# Editing a minibinder against a YoeB family toxin

The target is a YoeB family toxin from a type II toxin-antitoxin system of Loigolactobacillus, possibly a single domain of the protein.

Target sequence: MGNFKVLEHHSITKQRTKLAQAQLLNIYEHILDQLADNPFTQNYQMELLEPRNKRPKTYSMRINNQHRVVYTVDKATKTVRVWSAWTHYEKTVKQLKQ

Starting minibinder, 86 residues: MNNFERELAEELAELAREFRRLEMALMRLLRRFRGGNGTFSDAEQREFRRLIRMLGLVRDDMEDVLRMMRDYRDITDPADSKERNQ

The predicted pose of the binder on its target:
Amino acid sequence: MGNFKVLEHHSITKQRTKLAQAQLLNIYEHILDQLADNPFTQNYQMELLEPRNKRPKTYSMRINNQHRVVYTVDKATKTVRVWSAWTHYEKTVKQLKQ
Amino acid sequence: MNNFERELAEELAELAREFRRLEMALMRLLRRFRGGNGTFSDAEQREFRRLIRMLGLVRDDMEDVLRMMRDYRDITDPADSKERNQ
């Protein structure tokens, strides 16, 4: 087991500001803590995003119904890379359905 | 392509549509300049600066999405990424 190194893609900086303004930064940081401890647990409605590729697999953990933390895990280096935590297109999809 | 990659592509498409909308607004403003006295009013100058600023912000966001797509591809599918970087 052991702790994983969590690396945020540099685009997360802008997303953290948006998360804070939406009062979601605390749950985001709790998800990062979970990723550092064990990125494979089923907490936060964890999902495997398939059938993208063989390695590394891509997962998500939900912040809420609109936003999710998308991450990959490299077991050999014990590294979790966080790619996104803010989903702009979901507002657009809702509008298109109306 | 997985769900995340589709999300990034949709976001890029939405940003491109916004860029076009702002560009068209800028062209409408410039047509008034050419059709008028050759000077912008103070209000038109403010609108011109606003449109240029917004175009820059949208361009920056598009570049961020493209970089994320590239960086993600580099990690999840290295063979594809070599083709794009050469």
């Amino acid at each position: 087991m052991g702790n994983f190194k969590v690396l945020e893609h540099h685009s997360i900086t802008k997303q953290r500001t948006k998360l804070a303004q939406a009062q979601l930064l605390n749950i985001y940081e709790h998800i990062l803590d979970q990723l550092a401890d064990n990125p494979f647990t089923q907490n936060y409605q964890m999902e495997l995003l398939e059938p993208r590729n063989k390695r590394p697999k891509t997962y998500s953990m939900r912040i809420n119904n609109q936003h999710r933390v998308v991450y990959t895990v490299d077991k050999a280096t014990k590294t979790v890379r966080v790619w996104s935590a803010w989903t702009h297109y979901e507002k657009t999809v809702k509008q298109l359905k109306q | 392509m997985n769900n995340f990659e589709r999300e990034l592509a949709e976001e890029l498409a939405e940003l491109a549509r916004e860029f076009r909308r702002l560009e068209m607004a800028l062209m409408r403003l410039l047509r008034r300049f050419r059709g008028g006295n050759g000077t912008f009013s103070d209000a038109e100058q403010r609108e011109f600066r606003r449109l240029i600023r917004m175009l820059g912000l949208v361009r920056d966001d598009m570049e961020d999405v493209l970089r994320m797509m590239r960086d993600y591809r580099d990690i999840t599918d290295p063979a594809d990424s070599k083709e794009r970087n050469q």

The site includes a patch of target strands bearing T58, R68, V70, R81 and W83, loops bearing H9, P56 and H88, and a helix bearing H10 and K14. The binder meets it with two helices. All structures and changes in binding here come from computer prediction, and none is measured at the bench.

Each round edits the parent sequence, the best design so far, and is judged against it. Edits carry forward only where stated. Target residues are marked as such, and all others are the binder's.

## Round 1: F4→M + E5→Q + D61→E + R73→H

What happens when each helix takes two fairly mild substitutions?

Prediction: The variant binds worse in silico, and its placement is uncertain. In the parent, F4 rests on target V70, W83 and S84, and D61 forms a salt bridge with target K14. E5 and R73 have no stable partners. Losing the phenyl ring is a plausible cause, though it is not tested alone here.

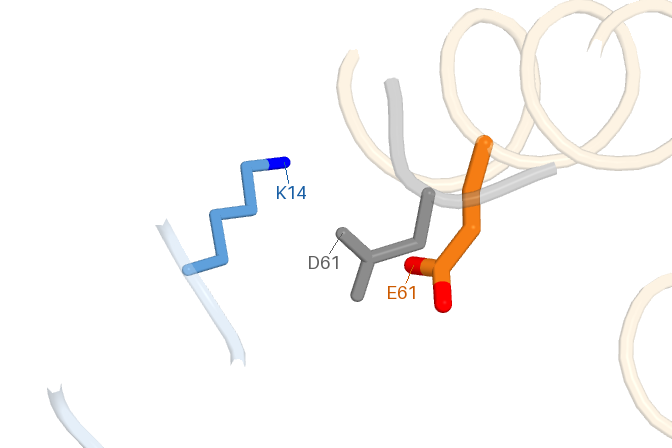
D61→E near target K14, overlaid on the parent's pose, with the old side chain gray, the new one orange and target residues blue. Each close-up shows one of several predicted models, with close polar atoms joined by dashes; the discussion ignores those that don't recur across predictions.

## Round 2: F4→Y + R67→Y + Y72→H

How does a trio of new aromatic side chains fare?

Prediction: Computed binding goes down, with no reliable pose. Beyond altering F4, the edits replace R67, which lies against target H10, and Y72, which hydrogen-bonds to target T58 and leans on target W83. A hydroxyl at 4 and a smaller, more polar ring at 72 may both suit this greasy patch poorly.

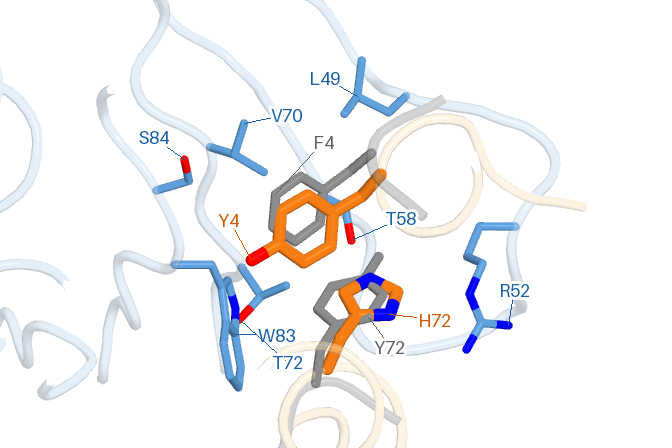
F4→Y and Y72→H overlaid on the parent's pose, with target T58, V70 and W83.

## Round 3: F4→K

Can lysine stand in for phenylalanine early in the first helix?

Prediction: This variant is predicted to bind more weakly and cannot be placed with confidence. The single edit accounts for the loss. Lysine probably cannot match a flat ring against target V70 and W83, and it brings a positive charge near target R68.

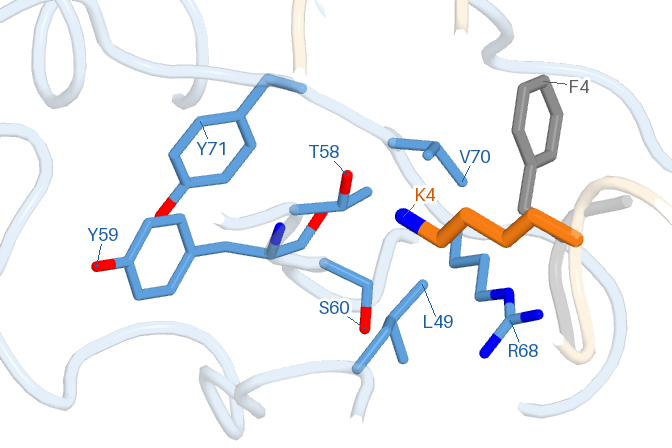
F4→K overlaid on the parent's pose, with target L49, R68 and V70.

## Round 4: I75→Y

What does a ring in place of a branched side chain do late in the second helix?

Prediction: The variant comes out ahead in the prediction and becomes the parent sequence. Y75 touches the same target residues as isoleucine did: P56, R81 and W83. Its broader face probably covers them better, since tyrosine lies well against proline and arginine. Elsewhere, E11 gains a hydrogen bond to the backbone of target H88.

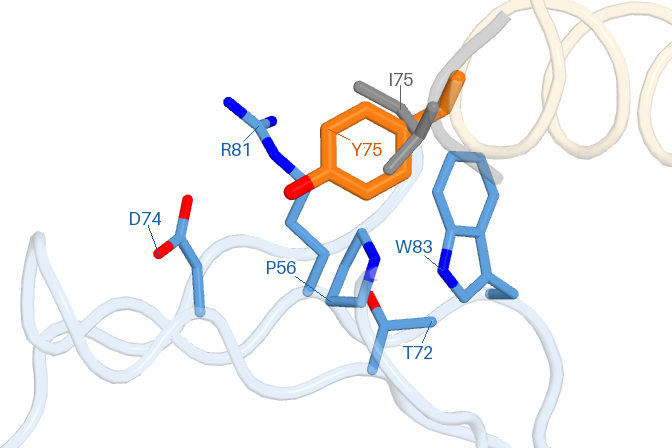
I75→Y among target P56, R81 and W83.

## Round 5: N3→R + E11→Q + R67→S

What follows when charges change at three helical positions?

Prediction: Computed binding goes up sharply, and all three edits join the parent sequence. R3 keeps asparagine's contacts with target L49 and the backbone of target E50. It gives up a hydrogen bond to target R68 and gains a salt bridge with target E47, despite the like charges of target R62 and R68 nearby.

Q11 keeps both hydrogen bonds to target H88 and now also lies against it. S67 only grazes target H9 and H10, where arginine rested on H10. The new salt bridge is an appealing explanation, but the credit belongs to the set.

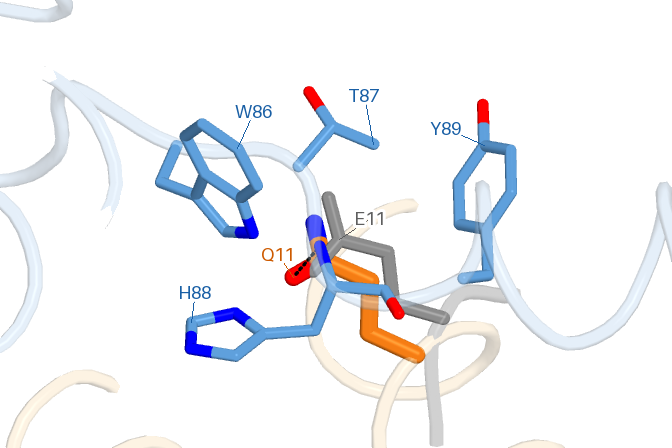
E11→Q beside target T87, H88 and Y89.

## Round 6: N2→I + E14→P + L15→Y + D71→G

How does the design respond to a set that puts proline in one helix and glycine in the other?

Prediction: It underperforms badly in silico, leaving no trustworthy pose. In the parent, N2 touches target P51, E14 target Y89 and L15 target H88, while D71 hydrogen-bonds to target H9. Glycine cannot supply that side-chain bond, and proline may distort the first helix.

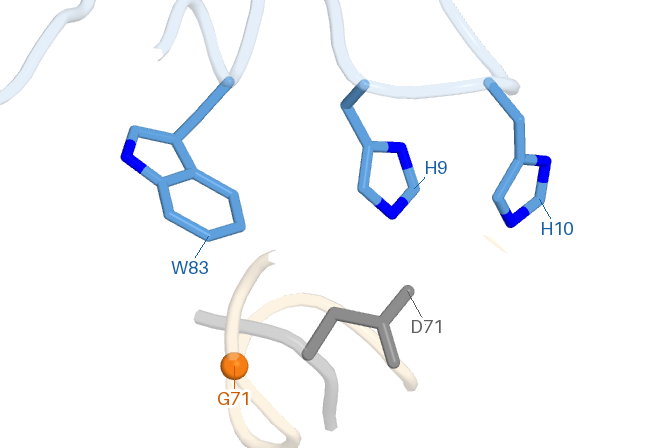
D71→G overlaid on the parent's pose, with target H9, H10 and W83.

## Round 7: E18→D + E47→R + L57→E

What comes of shortening one acid, reversing a charge and adding another acid?

Prediction: Computed binding is essentially unchanged. None of the original residues has a lasting target contact. D18 gains a hydrogen bond to target T92, while R47 just brushes target L96 and E57 target K14. A new contact at the rim need not improve a design.

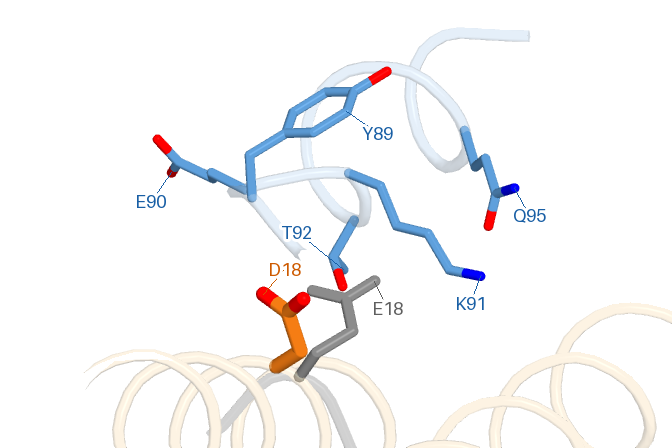
E18→D near target E90, K91 and T92.

## Round 8: E7→Q + E14→Y + D64→Q

What if three acids become neutral?

Prediction: The variant comes out level with the parent. Q7 trades a salt bridge with target R68 for contact with target Y89, and position 14 moves from target Y89 to E90. Q64 stays on target S11 but loses the bridge to target K14. The pose shifts, so other contacts may compensate, but neither bridge appears indispensable.

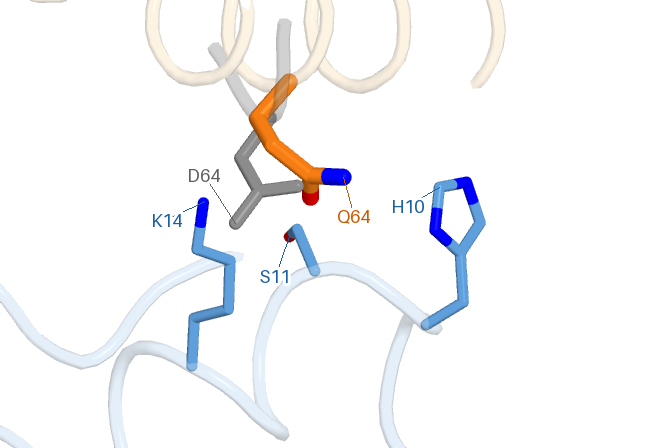
D64→Q beside target H10, S11 and K14.

## Round 9: E5→D + E7→K + R21→L + D71→S

How does a charge reversal at 7 play out alongside these other substitutions?

Prediction: The design is predicted to bind much worse. K7 loses the bridge to target R68 and finds no replacement. S71 still hydrogen-bonds to target H9 but no longer nestles against it. L21 newly reaches target V93, and D5 remains unengaged. Since glutamine at 7 is tolerated in round 8, repulsion from target R68 may matter more than the missing bridge.

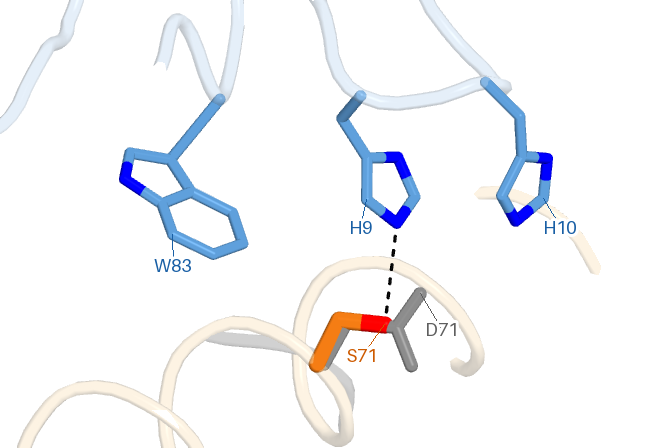
D71→S with target H9, H10 and W83.

## Round 10: F4→T + E7→R + D64→N + Y72→A

What happens when two rings give way to small side chains and two acids are replaced?

Prediction: The variant falls far behind in the prediction, with no dependable placement. It removes both F4 and Y72 from target W83, puts a positive charge where E7 paired with target R68, and neutralizes a partner of target K14. Several liabilities probably add up.

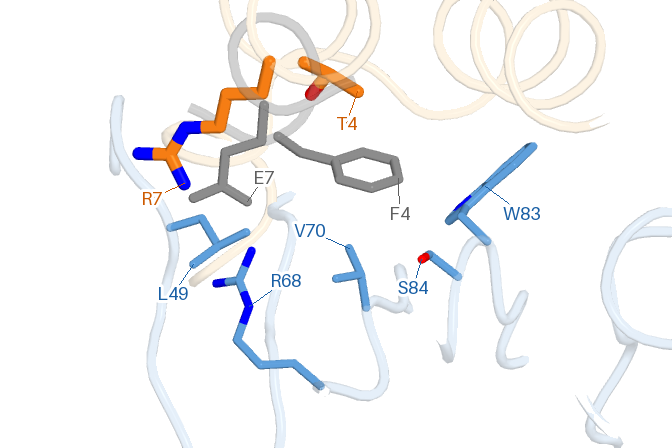
F4→T and E7→R overlaid on the parent's pose, with target R68, V70 and W83.

## Round 11: L15→I + D64→E + Y72→L

Do swaps that keep each position's charge or greasiness change anything?

Prediction: Computed binding drops steeply. I15 keeps target H88 and adds Y89. The longer E64 leaves target S11 and K14 for hydrogen bonds to target Q15 and H88 and a bridge to target K18. L72 still touches target W83 but loses target T58 entirely. The new polar contacts do not rescue the variant, and the missing ring is one suspect.

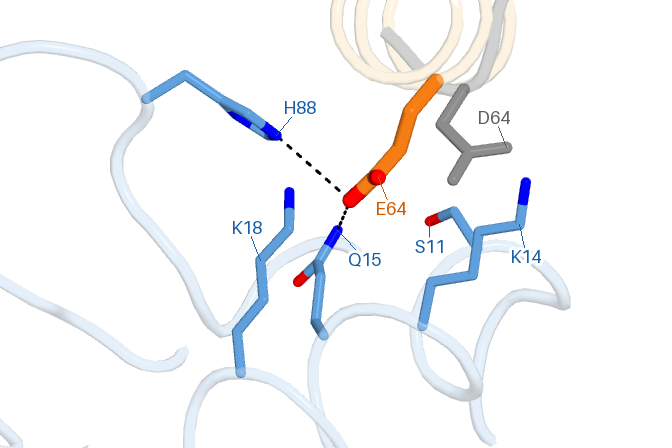
D64→E among target S11, K14, Q15, K18 and H88.

## Round 12: D60→S

What does serine do in place of this second-helix aspartate?

Prediction: The variant is predicted to bind about as well as the parent. Aspartate only skims target K14, whereas serine hydrogen-bonds to it, and N2 loses target P51. An exposed hydrogen bond competes with water, which may explain why there is no net gain.

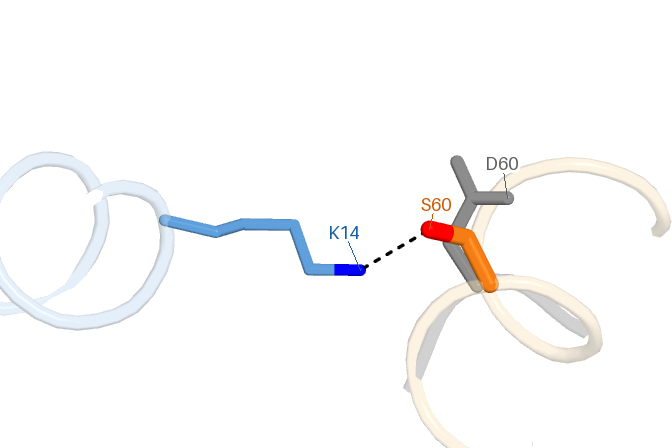
D60→S beside target K14.

## Round 13: D64→E + M68→K + Y75→K

How do two lysines and a longer acid fare along the second helix?

Prediction: The design is expected to bind far more weakly, and its pose is unresolved. The parent's M68 fits against target H9, S11 and S84, and Y75 covers target P56, R81 and W83. Lysines would put charge into these packed positions, one beside target R81. The longer acid at 64 may also contribute.

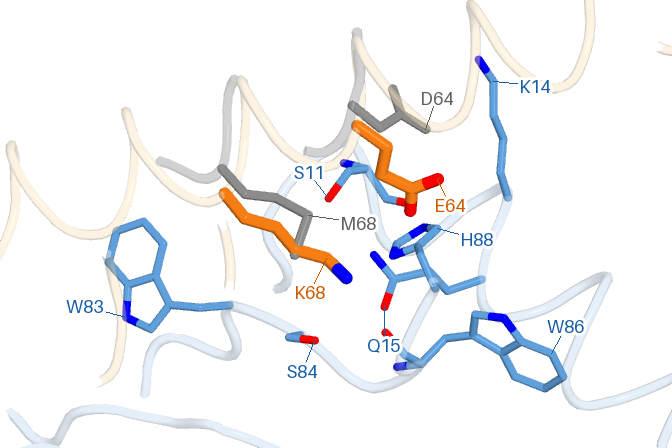
M68→K and D64→E overlaid on the parent's pose, with target S11, K14, W83 and S84.

## Round 14: E7→K + D61→E + Y72→L

What results when these previously tried edits meet?

Prediction: The combination underperforms by a wide margin in silico. E61 keeps aspartate's bridge to target K18 and adds a hydrogen bond to target H88. However, K7 loses target R68, L72 loses target T58, and F4 slips off target W83. Those losses probably outweigh the added bond.

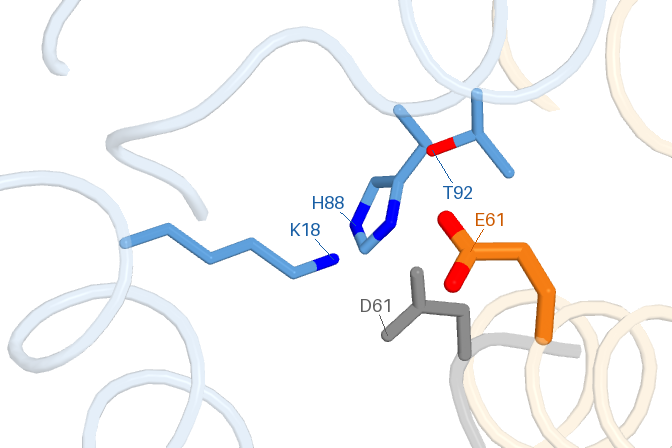
D61→E near target K18, H88 and T92.

## Round 15: D61→E + D64→P + Y72→A

What is the effect of a longer acid, a proline and an alanine in the second helix?

Prediction: The variant is predicted to bind much more weakly. The pose shifts, and E61 keeps target K18 but leaves target H88. P64 loses the bridge to target K14 and may bend the helix. A72 loses target T58 and scarcely reaches target W83, presumably leaving a gap.

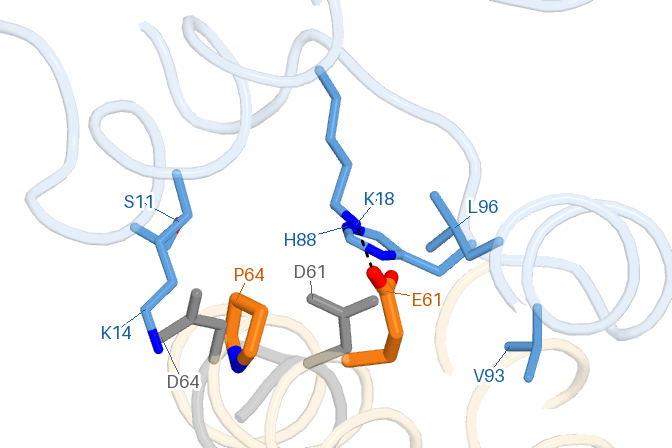
D61→E and D64→P with target S11, K14, K18 and H88.

## Round 16: A16→Q + S41→T + Y72→F + T76→V

What happens when 72 and 76 lose their hydroxyls, with two edits elsewhere?

Prediction: Computed binding holds steady. F72 cannot hydrogen-bond to target T58, yet still lies against both it and target W83. Position 76 moves from target P56 to R55, while 16 and 41 stay unengaged. Set beside the histidine, alanine and leucine variants, this suggests that the six-membered ring at 72 matters more than its hydroxyl.

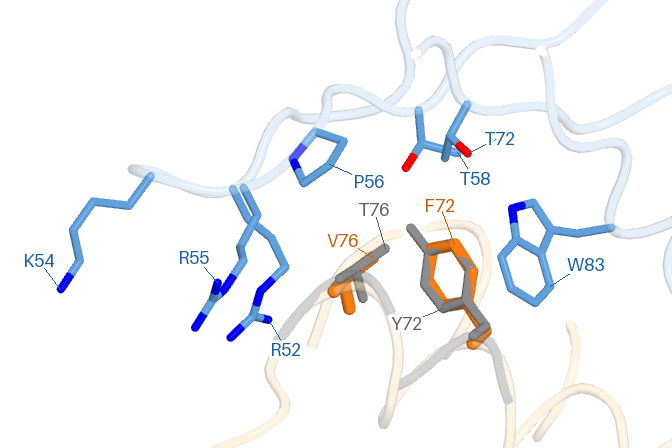
Y72→F and T76→V with target R55, P56, T58 and W83.

## Round 17: N2→L + E14→G + M68→I + D80→N

How does the design fare with two loop edits, a helical glycine and a branched side chain at 68?

Prediction: It is predicted to bind more tightly, and all four edits enter the parent sequence. The pose shifts. I68 keeps target H9 and S11 and exchanges target S84 for W83, a natural partner for a hydrophobic side chain. Position 2 moves from target P51 to E50, and N80 remains unengaged.

G14 gives up target Y89 and only grazes target E90, which gains a salt bridge with R17. Removing the acid at 14 may ease that pairing, though no edit is isolated.

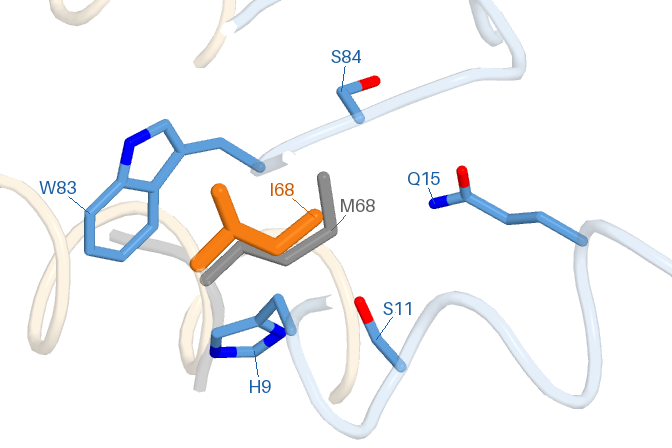
M68→I among target H9, S11, W83 and S84.

## Round 18: E18→D + E47→R + D60→S

What do these earlier edits do on the current parent sequence?

Prediction: The variant ties with the parent in silico. Position 18 leaves target L96 and gains a hydrogen bond to the backbone of target K91, but sits near the like charge of target E90. S60 hydrogen-bonds to target K14, R47 brushes target K97, and R50 loses its bond to the backbone of target L96. Small gains and losses seem to cancel.

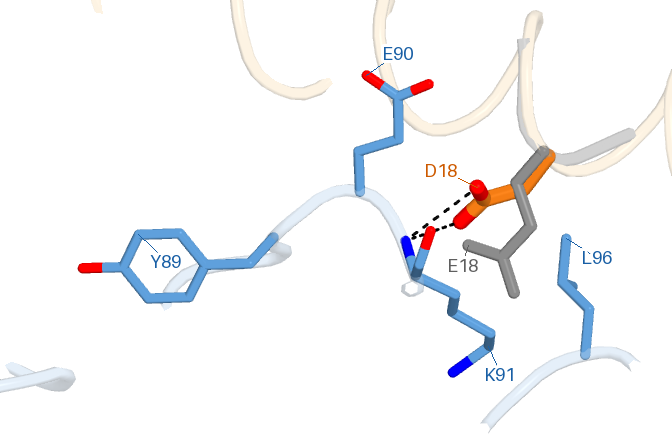
E18→D beside target E90, K91 and L96.

## Round 19: R3→I + D71→V + Y72→L

What if three polar positions take aliphatic side chains?

Prediction: Computed binding goes down heavily, and the binder adopts a different pose. I3 loses all of arginine's contacts, including the bridge to target E47. V71 leaves target H9 for K54 and W83, and L72 leaves target W83, lying on target L49 and T58. These polar groups and the ring probably help hold the binder in register.

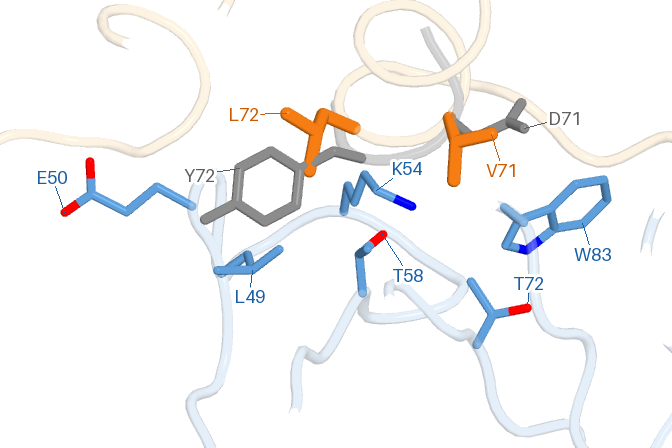
Y72→L and D71→V with target L49, K54, T58 and W83, the old binder overlaid on the new pose.

## The best design

The round 17 design is the best overall. It is predicted to bind far better than the start, with a confidently modelled interface, and carries N2→L + N3→R + E11→Q + E14→G + R67→S + M68→I + I75→Y + D80→N.

Final sequence: MLRFERELAEQLAGLAREFRRLEMALMRLLRRFRGGNGTFSDAEQREFRRLIRMLGLVRDDMEDVLSIMRDYRDYTDPANSKERNQ

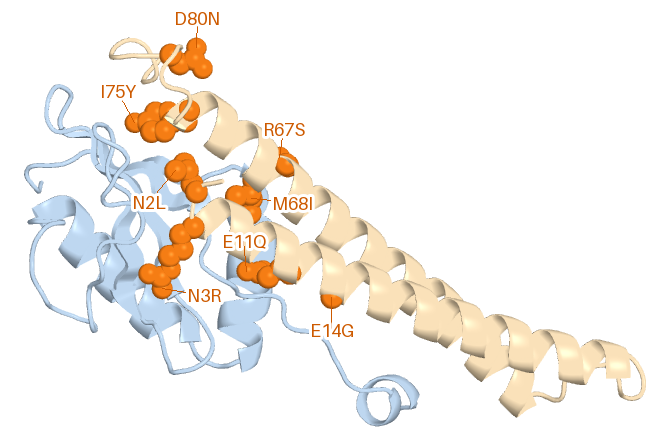
The final complex, with the target pale blue, the binder pale orange and side chains that differ from the start as orange spheres.

## What this target wants

The predictions favor a hydrophobic cluster around target W83: phenylalanine at 4, isoleucine at 68, tyrosine or phenylalanine at 72, and tyrosine at 75. Only positions 4 and 75 have single-edit evidence within this cluster, so the others are inferred from combinations.

Around it, the predictions favor matched polar partners: R3 for target E47, Q11 for target H88, D71 for target H9, and R17 and R21 for target E90. Aspartates at 61 and 64 suit the lysines of the target helix. E7 pairs with target R68, although glutamine at both 7 and 64 is tolerated in one combination.

The modelled losses argue against replacing F4 or D71, removing the six-membered ring at 72, placing positive charge at 7, 68 or 75, lengthening the acids at 61 and 64, and putting proline within either helix. Extra rim hydrogen bonds from 18 or 60 bring no predicted gain.